Reading the interface of a minibinder for a viral head-to-tail stopper

The target is the head-to-tail stopper from Oneupvirus, or possibly one domain of it: MGLAVRIDEVRVAAVIDHYTIAINRGELHGINAGMIYGTSPRQPEPVYDPEDGELIGYVRMSDEYKVEVTRVHNRWAECVLSPSCASLPDLTRVKFGDYLYLLPVA

The starting binder has 69 residues: SRPIRELDRKARETGKHDEVAVFYFRWAKARGDRRLMREIIRFIERKIREDPENREQWREGLRMVRRMQ

Backbone model:
Amino acid sequence: MGLAVRIDEVRVAAVIDHYTIAINRGELHGINAGMIYGTSPRQPEPVYDPEDGELIGYVRMSDEYKVEVTRVHNRWAECVLSPSCASLPDLTRVKFGDYLYLLPVA
Amino acid sequence: SRPIRELDRKARETGKHDEVAVFYFRWAKARGDRRLMREIIRFIERKIREDPENREQWREGLRMVRRMQ
Repeated sequence: MGLAVRIDEVRVAAVIDHYTIAINRGELHGINAGMIYGTSPRQPEPVYDPEDGELIGYVRMSDEYKVEVTRVHNRWAECVLSPSCASLPDLTRVKFGDYLYLLPVA
Repeated sequence: SRPIRELDRKARETGKHDEVAVFYFRWAKARGDRRLMREIIRFIERKIREDPENREQWREGLRMVRRMQ
């Protein structure tokens, strides 16, 4: 199967501890240490009127938390909670399979 | 340094001095940034001397980060 593997969107593969997770992409997919992933998609999402289904606008949500890739394995990577978040979250809210989105390099 | 300034600001904003100190230290350690790890410890030691209102939390933070070294 020749489906392209994207790294602009990854999934949580494990919650290792309060500050550390695993993601389902690694070196084979182009993951490098220092990459930062956040909870909100980079593209604004459409907003629809619930009364008639018409498109009424676009919104991009703030990231609830961010993680930084710290150790890269062949098919997966370890990430640590990044202090660049606006709040001081811990990873107790993170679930297996959650989506995370690549942030641009600062 | 910028991470220390951010640590200080976030600790003041949240009131959770020990949790913020531990958070930044774990991040520094996970990056392998030993210089920043030392800077964080020195910063906490300074706050224990200079921030009496929050001294107990800073002491707890120091105990926790030393266990992680």

The target's site combines strand residues Glu68, Thr70, Val80 and Leu81 with loop residues, including Tyr19 and much of the stretch from Pro83 to Asp90. The binder meets it mainly through helix 2, which carries Val20, Phe23, Tyr24, Arg26, Trp27, Ala30 and Arg31, while Lys10 reaches over from helix 1. All structures and binding effects here are computed rather than measured, so they may be mistaken. Each round makes substitutions in the parent, the best design so far.

Round 1 tries K10L, and with it the binder is predicted to track the parent closely. The binder's Lys10 hydrogen-bonds to the backbone of the target's Cys85, which a leucine side chain cannot do. The variant has no reliable pose, so what leucine does instead is unclear. The parent stays.

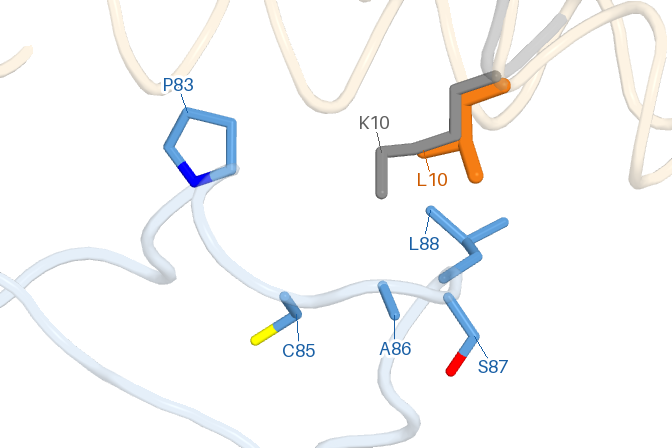
K10L near target Cys85, Ala86 and Leu88, with the old side chain gray, the new one orange and target residues blue. The close-ups each come from a single predicted structure, whose polar contacts are dashed; the text counts only contacts that most of the models share.

In round 2, predicted affinity for the V22L+A30V variant goes down. In the parent's helix 2, Val22 only grazes the target's Tyr19, while Ala30 rests against its Thr70 and Val80. A branched valine may crowd that spot, but the variant cannot be placed with confidence and either substitution could be responsible. Both are dropped.

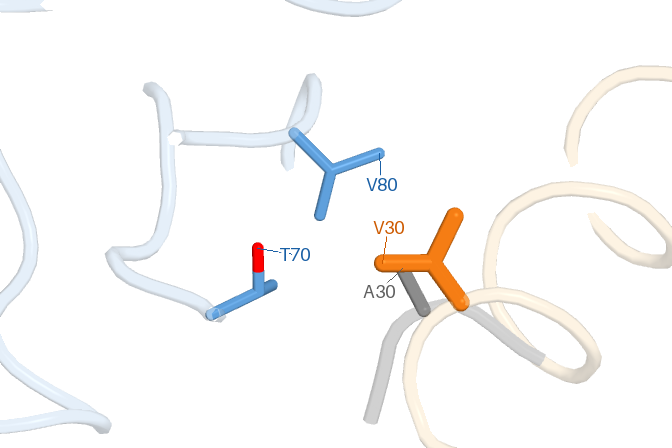
A30V beside target Thr70 and Val80.

Round 3 brings V20Y, which leaves the binder about equally good in the prediction. Val20 lies against the target's Leu88, and tyrosine keeps that contact while adding a hydrogen bond to the Leu88 backbone. The bond may merely repay the cost of taking polar groups away from water. Valine is retained.

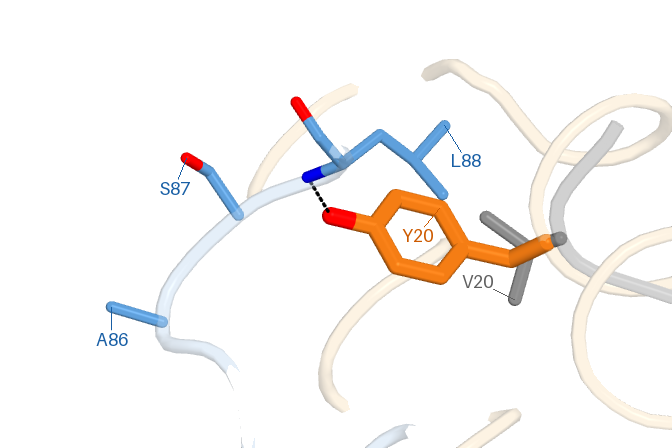
V20Y with target Ala86, Ser87 and Leu88.

According to the prediction, round 4's T14Y variant binds much as the parent does. Thr14, on helix 1, only brushes the target's Leu88. A ring could offer more surface, but no dependable pose emerges to show whether it does, and the substitution is set aside.

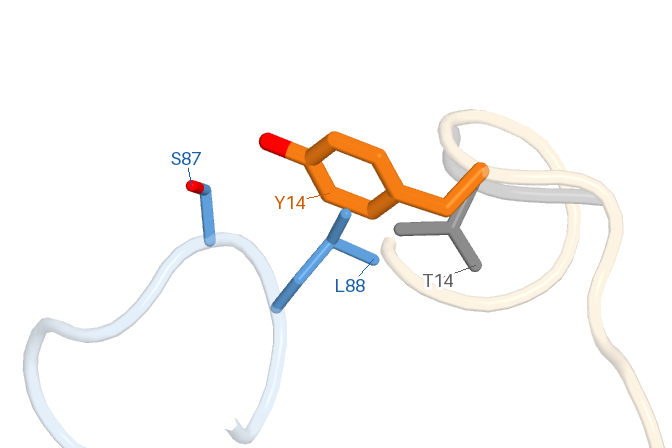
T14Y near target Ser87 and Leu88.

With Y24V+R31E, in round 5, the binder is expected to underperform the parent. Tyr24 packs against the target's Pro83, and Arg31 lies along its Glu68 and forms a salt bridge with it. Valine has less reach than tyrosine, and glutamate would put like charges together. Either could hurt, though the variant's pose is too uncertain to tell. Neither is kept.

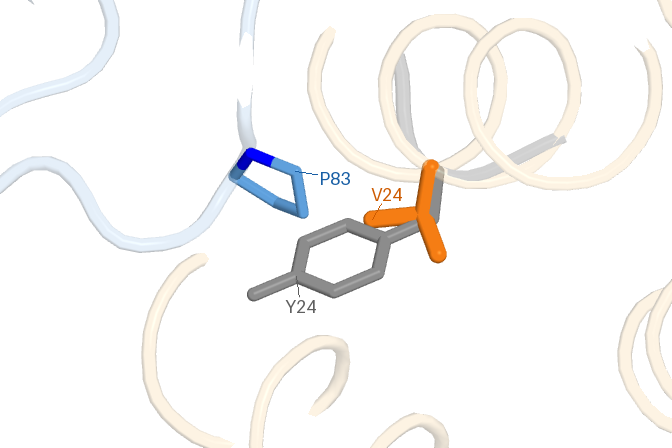
Y24V near target Pro83, with the variant laid onto the parent's pose.

Round 6 tests R34E+G61A, and predicted affinity stays about the same. These positions, in helices 3 and 4, make no lasting contact with the target before or after, which probably explains why even a charge reversal passes unnoticed. The parent is unchanged.

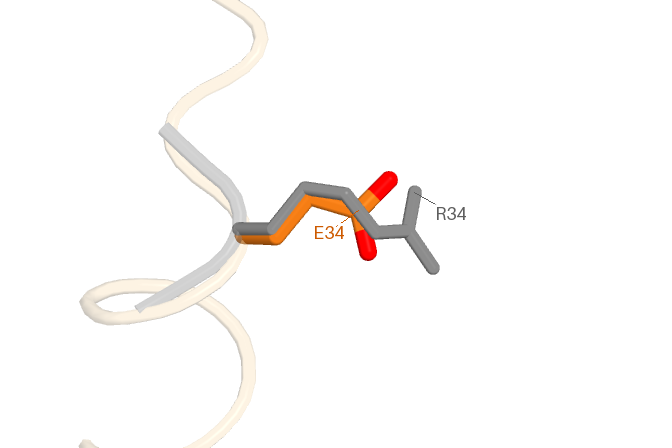
R34E, with no target residue close enough to draw.

In round 7, A30L leaves the binder weaker in the prediction. This time position 30 changes alone, so the loss belongs to it. No trustworthy pose is found, but together with round 2 the result suggests that alanine's methyl group already fills the room beside the target's Thr70 and Val80. Alanine stays.

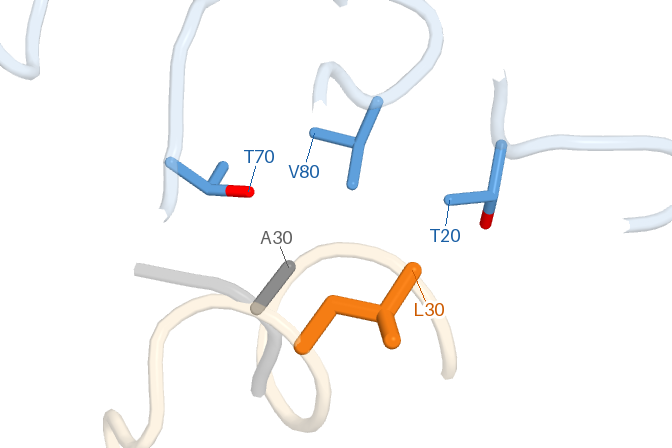
A30L among target Thr20, Thr70 and Val80.

Round 8's R26H+R31D variant is predicted to bind worse than the parent. Arg26 forms a salt bridge with the target's Asp17 and leans on its Tyr19. Histidine is shorter and mostly uncharged, while aspartate at 31 would face the target's acidic Glu68. Lost charge pairing is a plausible cause, although the variant has no firm pose. The pair is discarded.

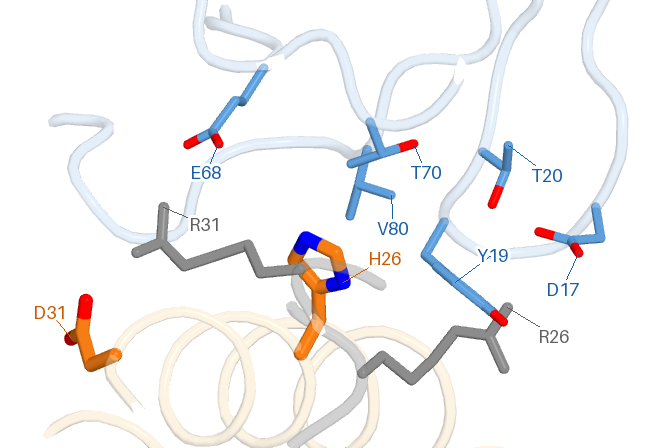
R26H+R31D with target Asp17, Tyr19 and Glu68 among the surrounding residues.

With F23R+W58Y, in round 9, the binder is predicted to outbind the parent by a wide margin. Phe23 packs against the target's Tyr19, Leu81, Ser82, Pro83 and Leu88. Arginine keeps the Leu88 contact and hydrogen-bonds to the backbone of Leu88 and Pro89, and the binder's Thr14 now settles against Leu88 too. Loops often leave backbone carbonyls unpaired, and arginine suits them, offering hydrogen-bond donors at the end of a long, partly nonpolar chain. Position 58 stays clear of the target, so F23R is the likelier cause, though it is not tested alone. Both substitutions enter the new parent.

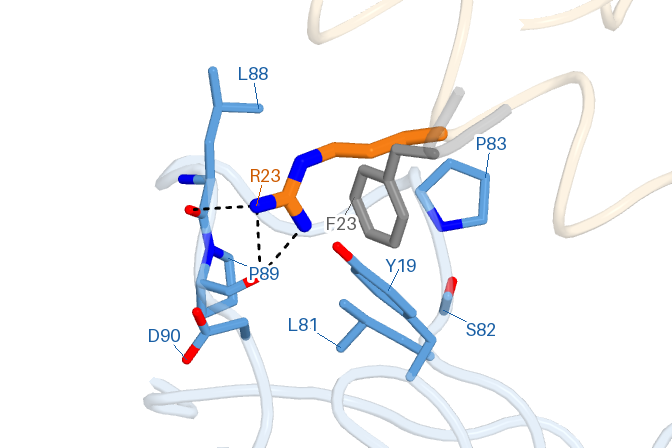
F23R with target Tyr19, Leu81 to Pro83 and Leu88 to Asp90.

In round 10, predicted affinity for K10A+W27Y falls. In this parent, Lys10 hydrogen-bonds to the backbone of the target's Ser84 and Cys85 and packs against Ser84 and Leu88, whereas alanine makes no stable contact. Tyrosine at 27 preserves tryptophan's hydrogen bond to the target's Glu68 and its contact with Pro83, and adds packing on Glu68 and Val80. The contacts point toward K10A, but the smaller ring could also matter. Neither is carried forward.

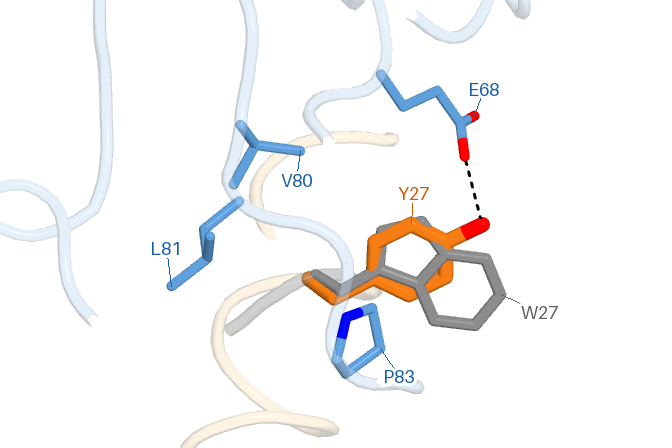
W27Y with target Glu68, Val80, Leu81 and Pro83.

Round 11 makes R26A+R31D, which leaves the binder far weaker in the prediction. Arg26 now rests on the target's Tyr19 without the earlier salt bridge, and alanine is probably too short to replace it. Aspartate again removes the positive partner of the target's Glu68. The variant's placement is uncertain, the two effects cannot be separated, and the parent stands.

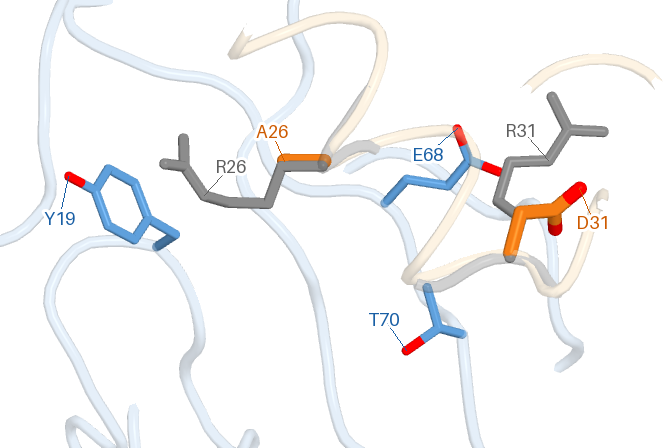
R26A+R31D near target Tyr19, Glu68 and Thr70, with the variant laid onto the parent's pose.

According to the prediction, the R26G+R31K variant of round 12 binds far worse than the parent. Lysine preserves both the packing and the salt bridge with the target's Glu68, while glycine loses the contact with its Tyr19 and tends to destabilize helices. This suggests that position 26 matters in its own right, although lysine may not fully replace arginine. Both arginines remain.

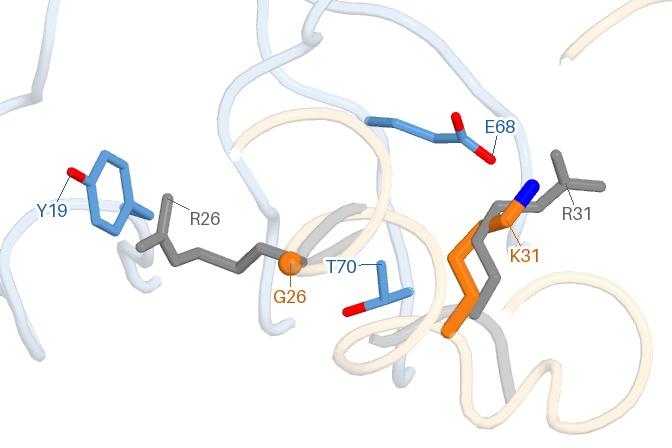
R26G+R31K with target Tyr19, Glu68 and Thr70.

With R23K+Y24S, in round 13, the binder is expected to fall far short of the parent. Lysine keeps the charge but lacks the broad, flat tip with which Arg23 bonds to the backbone of the target's Leu88 and Pro89. Serine removes the ring that covers its Pro83. Both losses are plausible, but there is no reliable pose to check them against, and neither substitution is adopted.

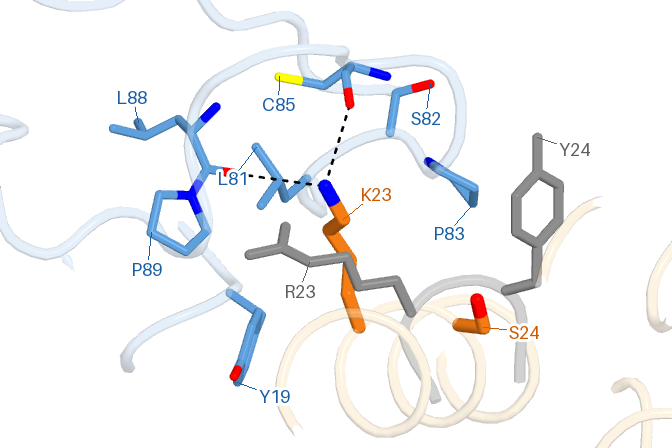
R23K+Y24S with target residues including Pro83, Leu88 and Pro89.

Round 14 returns to K10L, and predicted affinity goes up. Leucine gives up lysine's backbone hydrogen bonds and its Leu88 contact to pack against the target's Ser84 and Ala86, while the binder's Arg23 gains contact with Pro83. The same substitution made little difference in round 1. Perhaps nonpolar packing here pays only once Arg23 holds the loop, and the alanine of round 10 is too small to supply it. This variant becomes the parent.

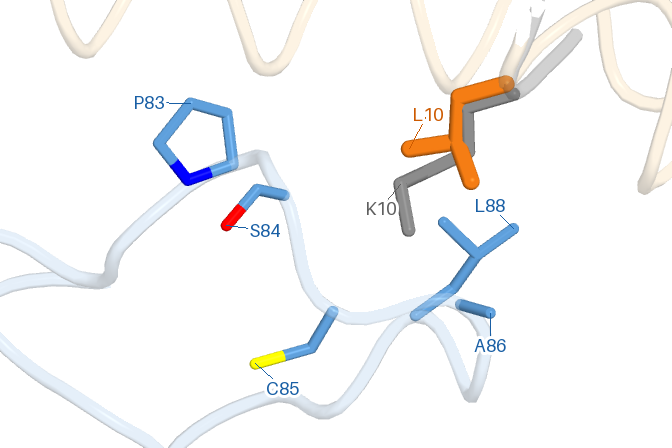
K10L along target Pro83 to Ala86 and Leu88.

In round 15, R23I+W27N leaves the binder much weaker in the prediction. Isoleucine's side chain cannot make Arg23's hydrogen bonds to the target's backbone, and asparagine offers little of the surface that Trp27 lays on the target's Pro83. It may also fail to reach Glu68. With no convincing pose, this remains inference, and the pair is dropped.

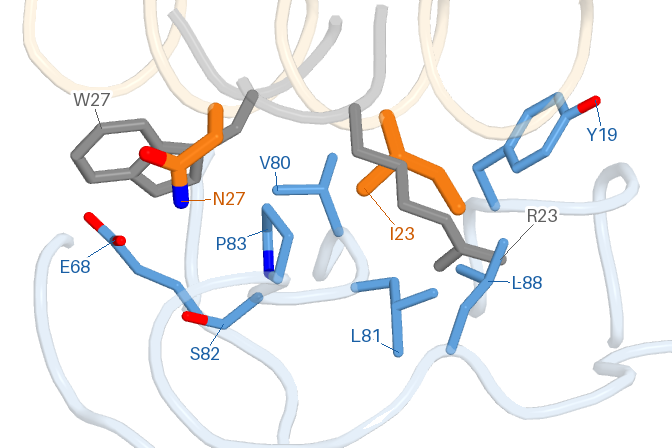
R23I+W27N with target residues including Glu68, Pro83 and Leu88.

Round 16's R23V variant is predicted to bind far worse than the parent. Valine packs against the target's Leu81 and Pro83, but the backbone hydrogen bonds vanish and the binder shifts. Its Leu10 leaves Ser84, and its Thr14 and Lys16 leave Leu88. New contacts, from binder Glu19 to Pro89, Val22 to Tyr19 and Arg26 to Asp17, evidently do not compensate. This lone substitution supports the idea that Arg23 anchors the pose, and arginine is kept.

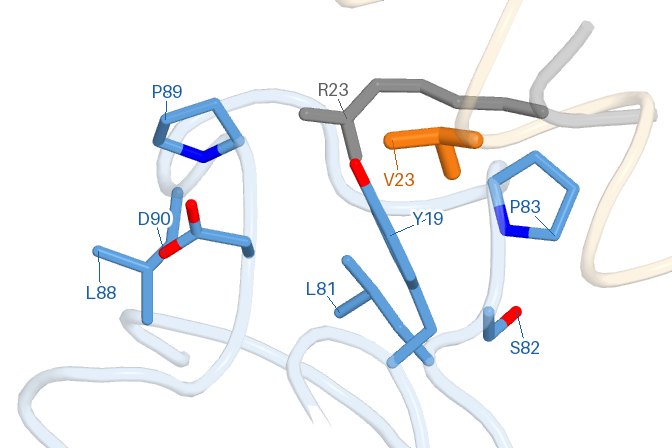
R23V with target residues including Leu81, Pro83, Leu88 and Pro89.

The best design overall comes from round 14 and carries K10L+F23R+W58Y. It has a confidently modelled interface and is predicted to bind far better than the start: SRPIRELDRLARETGKHDEVAVRYFRWAKARGDRRLMREIIRFIERKIREDPENREQYREGLRMVRRMQ

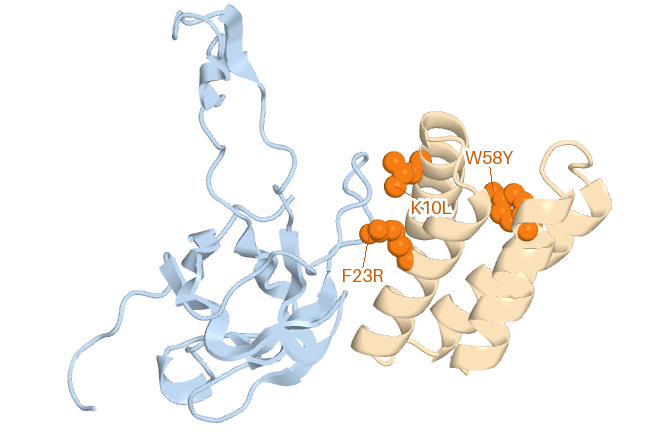
The whole final complex, with the target pale blue, the binder pale orange and side chains that differ from the start as orange spheres.

The predictions favor a binder that grips the target's loop from Pro83 to Pro89. Arginine at binder position 23 is central, packing on Pro83 and Leu88 while hydrogen-bonding to the backbone of Leu88 and Pro89. With it in place, leucine is preferred at 10, against Ser84 and Ala86, and the binder's Thr14, Lys16, Glu19 and Val20 gather around Leu88.

Along the rest of helix 2, the predictions favor rings at 24 and 27 over the target's Pro83, with Trp27 also bonding to Glu68, arginine at 26 against Tyr19, and a positive charge at 31 facing Glu68. These preferences rest on paired substitutions and are less certain. Position 30 does best as a small alanine against Val80. The things to avoid are bulk at 30, short nonpolar side chains at 23 and, probably, acids at 31 or smaller side chains at 24, 26 and 27.